The target is a nucleotidyltransferase domain-containing protein from Beutenbergiaceae, possibly just one domain of it.

Target sequence: MEGDLLRIGRHRATLAEVEETFVYRAPFVHERKVLWEAFSVYRSLIGRYLPSVRYWINGGFATHKAWAPPDDIDVCVIAPPADYEAAGPVLFDLFTDTGPPRVQPMSGLVDAFPMPGGLKEDGAYWYDLWSQVRGADGNRDYSRSKGFLEVMPDEHQ

The binder is a nanobody, starting from: QVKLEESGGGLVQAGRSLRLSCAASEHFTSSYYVGWFRQAPGKERESVAVIRWFASYTSYADSVKGRFTISRDNAKKTLYLQMNSLKPEDTAVYYCAARGPRGSEFDSWGQGTQVTVSS

The predicted pose of the binder on its target:
């Protein structure tokens, strides 16, 4: 962490490390715990269809901003293209539809986008977008860049 | 930033078929919505067909259902519109368009290709 932002780059962390740093050691613990629990349920639902899934995490949740709690947890859902194809349309309710109207999974608590593995354009797009910094007024700060989280498997099964 | 270029338009007799292609400057990300729109003279631009990040999720305007088929080939960075049983009212400029994963409106557009259906 550099101030209340991650340094530029993809920061690898286990689920336990993310929870400790961005729920229990962050401002607004109660609100963040609700988001983390929603994400836990989300991962169980996703796992029914995407058994090799990995996650990138961004947004206000991946910061220590102190001026407002995060509204949701922003995630990219990474899985082999074959798994996405096999799952088919049943996944549509588990991903954000930007609308109009905008609809997000888990009653709006998770903002989720698919990222089939091996598609370089997807990885480059999200890396660039999630390296951008926005101020409290919502405007892009072109003078700074930030990092985001890559969730790594822990050693427990 | 995706650049789009349509091709395959032309003059065609009613009842015949035509296939439009849309070349992209880079692969569409899997979260993109991509589609075909058309604008006839004196009319507003209308959605014809849209495909969401899986080829199995598509939507069509009522006026073209059963006659038109949208598809995509990610390896070739190409979107297709197969137009069968063409009618004079299908005459329009056809546009390829894309909407990014975070956007609510289509913001990347091709220059358009003219389709003219003669009776």
């Amino acid at each position: 962490m550099e101030g209340d932002l991650l340094r530029i780059g993809r920061h690898r962390a286990t689920l336990a490390e993310v929870e400790e740093t961005f729920v229990y050691r962050a401002p607004f613990v109660h609100e963040r715990k609700v988001l983390w629990e929603a994400f836990s349920v989300y991962r169980s639902l996703i796992g029914r269809y995407l058994p090799s899934v990995r996650y990138w995490i961004n947004g206000g949740f991946a910061t220590h901003k102190a001026w407002a709690p995060p509204d949701d947890i922003d995630v990219c859902v990474i899985a082999p293209p074959a798994d996405y194809e096999a799952a088919g349309p049943v996944l549509f309710d588990l991903f954000t539809d930007t609308g109009p109207p905008r609809v997000q999974p888990m009653s709006g608590l998770v903002d989720a986008f698919p990222m089939p593995g091996g598609l370089k354009e997807d990885g480059a797009y999200w890396y660039d977008l999630w390296s951008q910094v926005r101020g409290a007024d919502g405007n892009r700060d072109y003078s700074r860049s930030k990092g985001f989280l890559e969730v790594m498997p822990d050693e427990h099964q | 930033q995706v650049k789009l270029e349509e091709s395959g338009g032309g003059l065609v007799q009613a009842g015949r078929s035509l296939r439009l292609s849309c070349a992209a400057s880079e692969h569409f990300t899997s979260s993109y919505y991509v589609g075909w729109f058309r604008q006839a003279p004196g009319k507003e631009r209308e959605s014809v067909a849209v495909i969401r990040w899986f080829a199995s999720y598509t939507s069509y305007a009522d006026s073209v259902k059963g006659r038109f088929t949208i598809s995509r080939d990610n390896a070739k960075k190409t979107l297709y519109l197969q137009m069968n049983s063409l009618k004079p009212e299908d005459t329009a400029v056809y546009y390829c368009a894309a909407r990014g994963p975070r956007g609510s409106e289509f913001d990347s557009w091709g220059q358009g290709t003219q389709v003219t259906v003669s009776s």

Numbering runs sequentially along each chain, without an antibody scheme. The target site includes helical residues such as Tyr84, Phe92, Tyr125 and Trp126, a strand from Phe113 to Pro116, and a loop around Asp97. All structures and binding effects here are computed predictions, not measurements. Every edit is made in the binder, starting from the running best.

Q: The starting design has no reliable placement on the target, so its Thr29 (CDR1) and Arg102 (CDR3) have no defined contacts. Does T29L/R102A make it bind better?

A: Yes, predicted binding goes up, and both edits are kept. Leu29 rests against target Glu121 and Tyr125. Ala102 meets target Trp126, and its backbone hydrogen-bonds to Tyr125. Nonpolar side chains plausibly suit this aromatic helix, though either edit could be responsible.

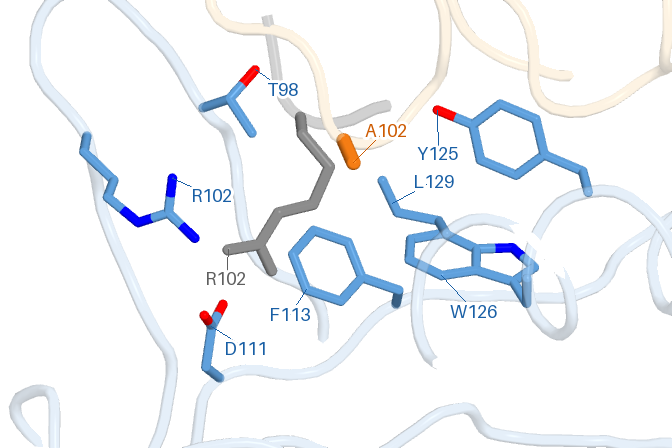
R102A near target Arg102, Tyr125 and Trp126, with the old side chain gray, the new one orange and target residues blue. These views use one predicted model apiece and draw its polar contacts as dashes; the text goes by what most predictions agree on, which may be fewer bonds.

Q: Binder Phe54 (CDR2) lies against target Tyr84 and Pro116, and Pro101 (CDR3) against target Tyr125 and Trp126. Would F54L/P101T outcompete the running best?

A: No, it is predicted to lose badly. The model no longer settles on a placement. Proline both stiffens a loop and fits well against aromatic rings, so losing it may be the cause, but the edits are not separated.

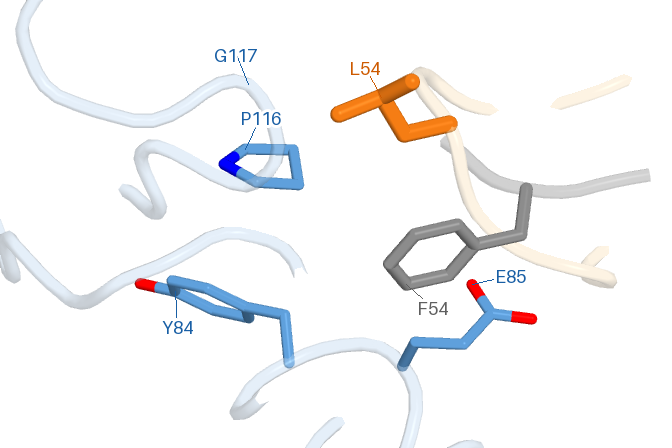
F54L laid onto the earlier design's pose, near target Tyr84 and Pro116.

Q: Binder Leu29 contacts target Glu121 and Tyr125, while Pro101 meets Tyr125 and Trp126. Is L29K/P101Y likely to gain or lose affinity?

A: It is expected to lose a great deal, again with no dependable placement. Lysine brings charge to a nonpolar contact, and tyrosine may be too bulky. Both variants lacking Pro101 lose the pose, which suggests it matters.

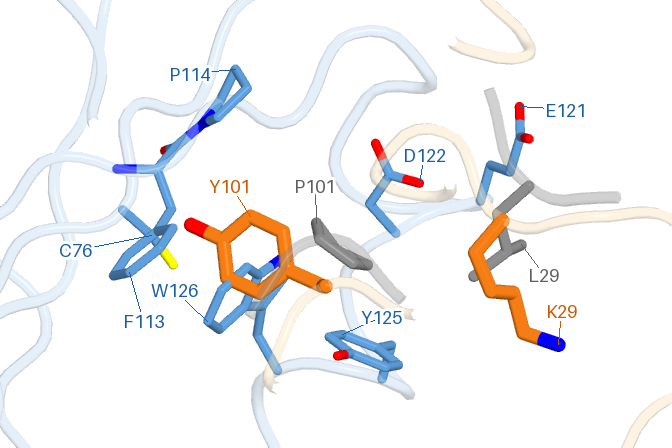
L29K/P101Y laid onto the earlier design's pose, near target Glu121, Tyr125 and Trp126.

Q: Binder Tyr33 (CDR1) grazes target Asp97 and Thr98, and Trp53 (CDR2) leans on target Phe92, Phe95 and Pro114. How does Y33E/W53Y bind compared with the running best?

A: About equally in the model, and it is not kept. Glu33 finds no lasting partner. Tyr53 loses target Phe92 but retains Phe95 and Pro114 and hydrogen-bonds to the Thr96 backbone, perhaps an even trade.

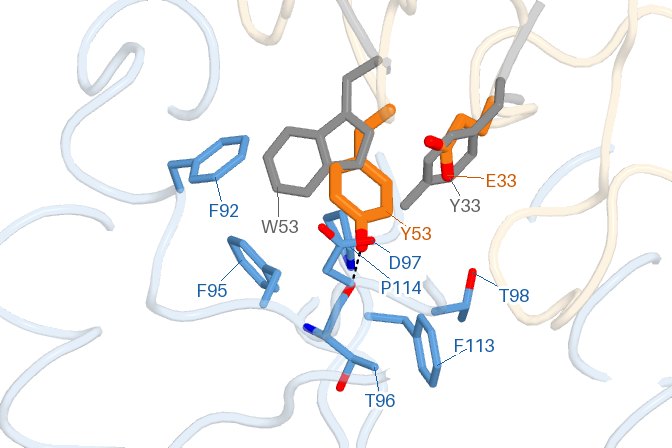
Y33E/W53Y near target Phe92, Phe95, Thr96, Asp97 and Pro114.

Q: Binder Phe54 touches target Tyr84 and Pro116, while neighbouring Ala55 has no regular contact. Is F54L/A55I an improvement or a regression?

A: A large predicted improvement, and both edits are kept. Leu54 contacts target Tyr84, Pro114, Met115 and Pro116, and Ile55 reaches Tyr84, Leu91 and Phe92. Binder framework Arg72 gains a salt bridge to target Glu85, although Trp53 leaves target Phe92 and Phe95. The two branched side chains appear to fill this hydrophobic patch better. Leu54 is evidently tolerated here, casting more suspicion on the earlier P101T.

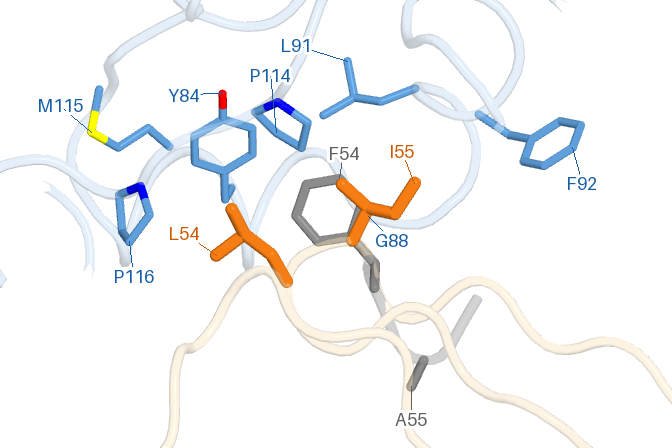
F54L/A55I with the old binder laid onto the new pose, near target Tyr84, Leu91, Phe92 and Pro114.

Q: Binder Ala102 touches target Trp126 and makes a backbone hydrogen bond to Tyr125, while Ser104 (CDR3) skims target Thr98 to Pro100. Does A102S/S104A favour or disfavour binding?

A: It is predicted to disfavour binding and is dropped. Ser102 still hydrogen-bonds to target Tyr125 and touches Trp126, and Ala104 just brushes Gly99. A hydroxyl may suit the aromatic surroundings less well, but the contacts offer no clear explanation.

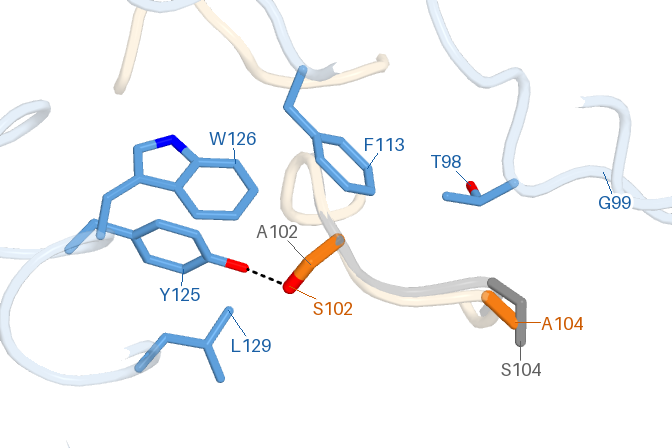
A102S/S104A near target Gly99, Tyr125 and Trp126.

Q: Binder Tyr57 (CDR2) rests on target Pro89 and Phe92, and Gly100 (CDR3) only grazes target Tyr125. Does Y57K/G100P make binding stronger?

A: Yes, modelled binding rises, and both edits are kept. Lys57 still touches target Phe92, adding a hydrogen bond to its backbone and a salt bridge to Asp93. Pro100 settles against target Tyr125. Lysine's long carbon chain and charged tip seem to match this oily and acidic spot, while proline may steady CDR3.

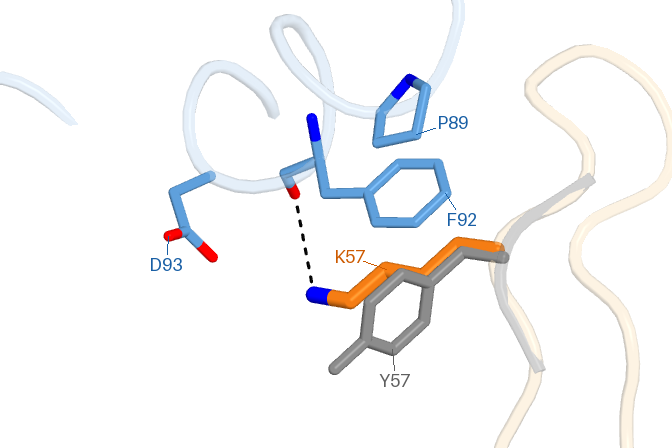
Y57K near target Pro89, Phe92 and Asp93.

Q: Binder Leu29 now contacts target Glu121, Asp122 and Tyr125, and Lys57 holds target Phe92 and Asp93. Would L29S/K57Y outcompete the running best?

A: No, it is expected to lose. Ser29 hydrogen-bonds to target Asp122 but gives up leucine's packing. Tyr57 returns to target Pro89 and Phe92, without the salt bridge or hydrogen bond. Either loss could account for the result.

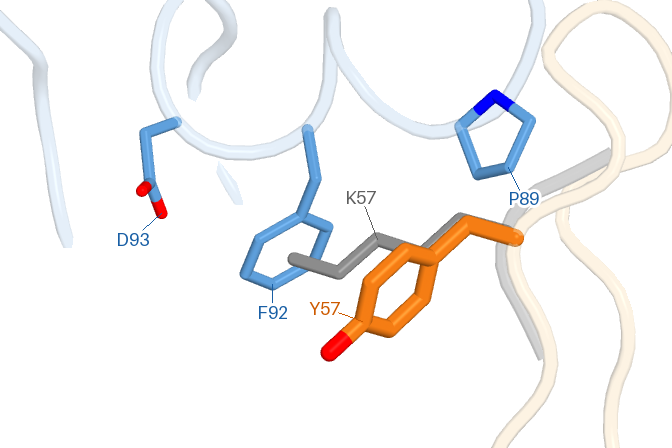
K57Y near target Pro89, Phe92 and Asp93.

Q: Binder Lys57 pairs with target Asp93 beside Phe92, and Ala102 nestles against target Tyr125 and Trp126. Is K57Y/A102R likely to gain or lose affinity?

A: A large loss is predicted. Tyr57 keeps only its packing with target Phe92. Binder Arg102 reaches target Phe113, Trp126 and Leu129, but loses the backbone bond to Tyr125 and approaches the target's own Arg102. Repulsion between the arginines probably adds to the cost, and may have hampered the starting design too.

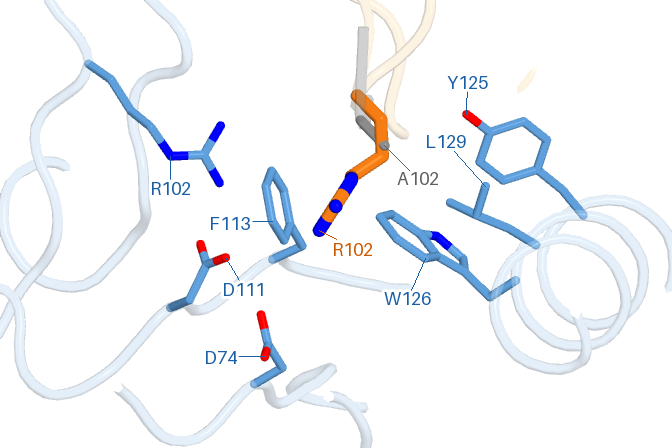
A102R near target Arg102, Phe113, Trp126 and Leu129.

Q: Binder Tyr33 lightly brushes target Thr96 to Thr98, and Lys57 engages target Phe92 and Asp93. How does Y33N/K57Y bind compared with the running best?

A: More weakly, by prediction. Asn33 has no consistent contact, and Tyr57 again touches only target Phe92. Binder Arg99 also loses its salt bridge to target Asp97, so the decline may reflect two missing charge pairs.

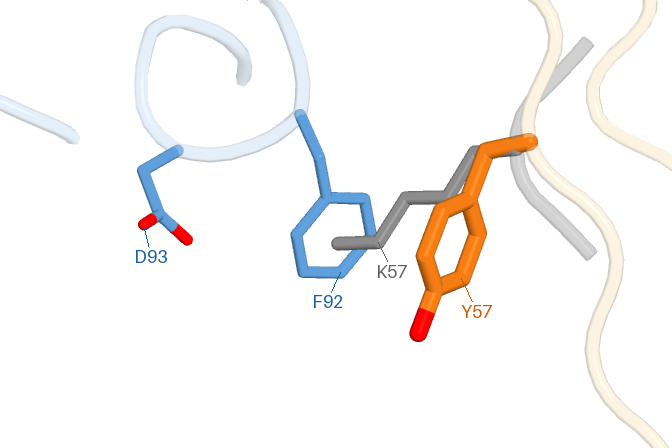
K57Y near target Phe92 and Asp93.

Q: Binder Phe28 (CDR1) hardly reaches target Glu121, while Leu54 sits among target Tyr84 and Pro114 to Pro116. Is F28L/L54Y an improvement or a regression?

A: A large predicted regression. Leu28 makes no stable contact. Tyr54 picks up target Pro81 but loses Pro114 and Met115, and binder Ser31 loses its hydrogen bonds to target Asp122. The ring may fit poorly where leucine sat, though F28L could also disturb CDR1.

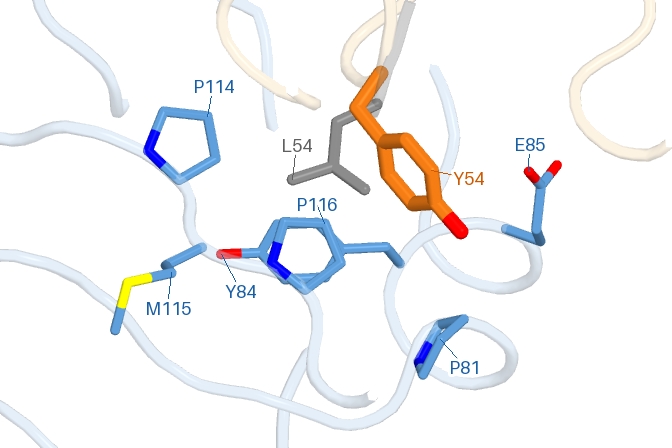
L54Y near target Pro81, Tyr84, Pro114, Met115 and Pro116.

Q: Binder Arg52 (CDR2) hydrogen-bonds to the target's Thr96 backbone and touches Pro114, while Lys57 bridges to target Asp93. Does R52N/K57Y favour or disfavour binding?

A: It disfavours binding in the model. Asn52 seems too short to reach the target, and Tyr57 retains only target Phe92. Every variant restoring Tyr57 has fallen behind, which supports lysine, although each carries a second edit.

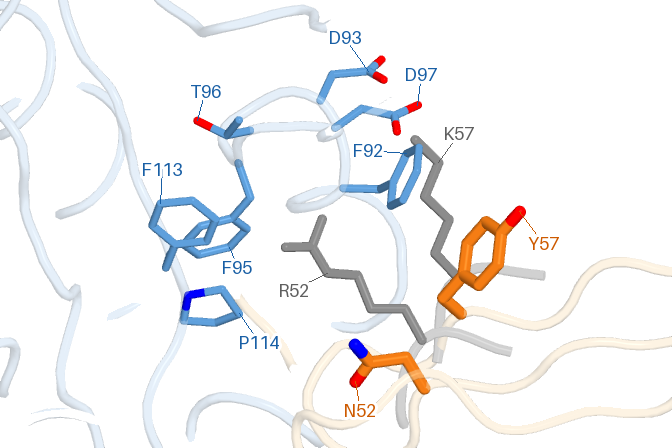
R52N/K57Y near target Phe92, Asp93, Thr96 and Pro114.

Q: Binder Leu54 contacts target Tyr84 and Pro114 to Pro116, and Ser56 (CDR2) skims target Glu85 and Phe92. Does L54F/S56G strengthen binding?

A: No, predicted binding is much worse. Gly56 only brushes target Phe92. Like tyrosine, Phe54 misses target Pro114 and Met115, and binder Ser31 again lets go of target Asp122. The repeated pattern suggests leucine fits better than a ring, though glycine may also loosen the loop.

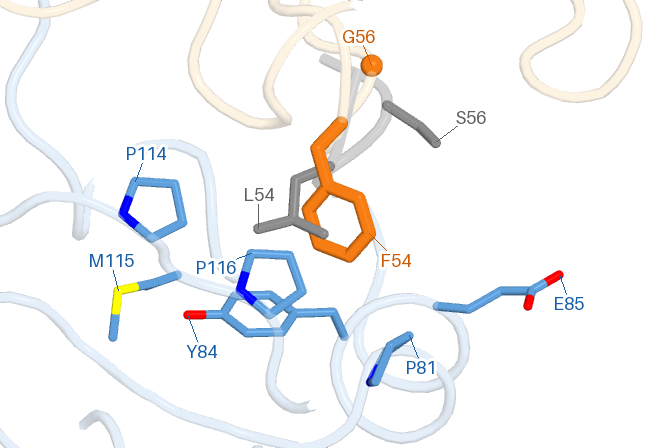
L54F/S56G near target Tyr84, Pro114, Met115 and Pro116.

Q: In CDR1, His27 grazes target Glu121, while Ser30 touches target Pro116 and hydrogen-bonds to Asp122 through its backbone. Would H27Q/S30R outcompete the running best?

A: Plausibly not; the predictions are evenly matched, and the running best stays. Gln27 has no persistent contact. Arg30 preserves serine's interactions and adds target Leu119. A backbone bond can survive a side-chain swap, which may explain the tolerance.

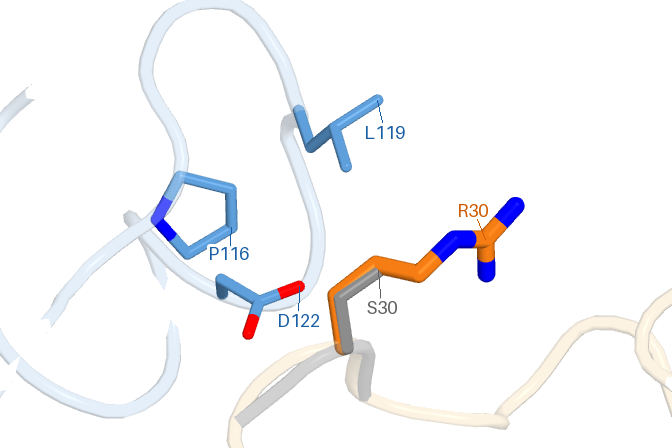
S30R near target Pro116, Leu119 and Asp122.

Q: Binder His27 has only a marginal contact with target Glu121, and the backbone of Gly103 (CDR3) hydrogen-bonds to target Thr98. Is H27L/G103A likely to gain or lose affinity?

A: Likely neither; predicted affinity holds, and the edits are set aside. Leu27 finds no partner, and Ala103 keeps the backbone bond. Position 27 appears peripheral, and 103 seems to have room for a methyl group.

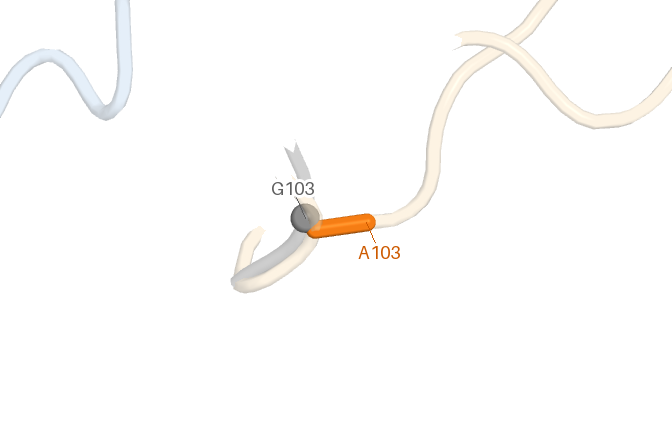
G103A, with no target residue near enough to be drawn.

Q: Binder Leu29 lies along target Glu121, Asp122 and Tyr125, while Tyr33 skims target Thr96 to Thr98. How does L29P/Y33D bind compared with the running best?

A: Far more weakly, according to the prediction. Pro29 touches only target Asp122, and Asp33 makes no lasting contact. Binder Ser30 and Ser31 lose their hold on target Pro116 and Pro114. Proline may distort CDR1, a likelier culprit than the acid, since Glu33 was tolerated in an earlier pair.

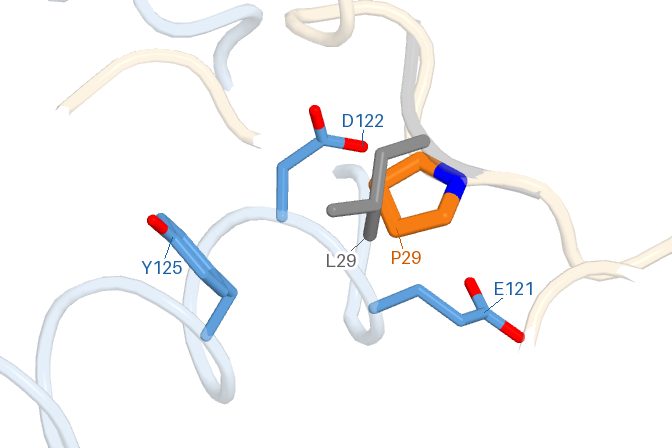
L29P near target Glu121, Asp122 and Tyr125.

Q: Binder Tyr33 sits loosely by the target's Asp97 loop. Arg99 (CDR3) forms a salt bridge with that aspartate and hydrogen-bonds to target Thr98 and the Gly99 backbone. Is Y33W/R99F an improvement or a regression?

A: A large computed regression. Trp33 leans on target Asp97, but Phe99 replaces none of arginine's interactions, and binder Gly103 loses its bond to target Thr98. Dismantling this polar network is the likely cause, though tryptophan's bulk may contribute.

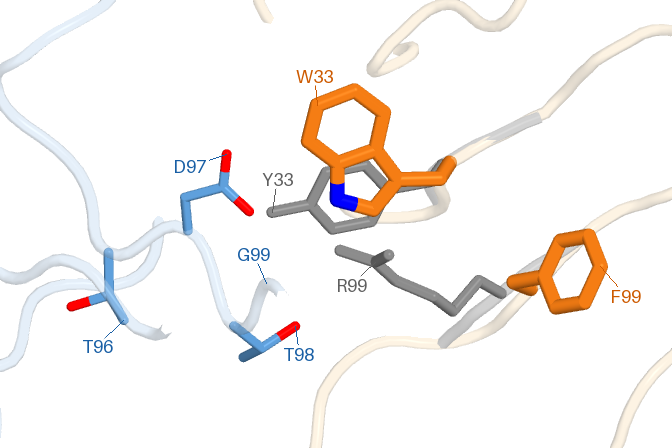
Y33W/R99F near target Thr96, Asp97, Thr98 and Gly99.

The overall best design carries T29L/F54L/A55I/Y57K/G100P/R102A. It is predicted to bind far better than the start, with a confidently modelled interface.

Final sequence: QVKLEESGGGLVQAGRSLRLSCAASEHFLSSYYVGWFRQAPGKERESVAVIRWLISKTSYADSVKGRFTISRDNAKKTLYLQMNSLKPEDTAVYYCAARPPAGSEFDSWGQGTQVTVSS

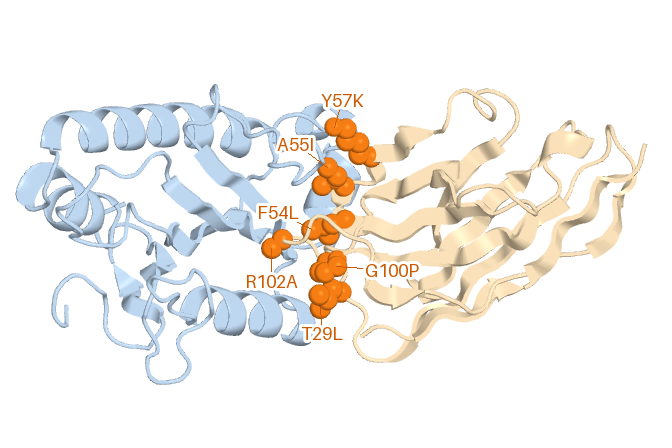
The whole final complex, with the target pale blue, the binder pale orange and side chains that differ from the start as orange spheres.

The predictions favour nonpolar side chains on two target patches. Binder Leu54 and Ile55 cover the one formed by Tyr84, Phe92, Phe95 and Pro114 to Pro116. Binder Leu29 and the compact Pro100, Pro101 and Ala102 cover the helix bearing Tyr125 and Trp126.

Around these patches, they favour positive charges facing target acids: Lys57 with Asp93, Arg72 with Glu85, and Arg99 with Asp97. Binder Ser30 and Ser31 add hydrogen bonds to target Asp122, and Arg52 and Gly103 to the loop around Asp97. Binder positions 27, 30 and 103 tolerate the substitutions tried.

Because edits came in pairs, individual blame remains an inference. Still, the predictions argue against aromatic rings at binder positions 54, 57 and 99, replacing Leu29 or Pro101, shortening Arg52, and placing an arginine at 102, where it meets the target's own.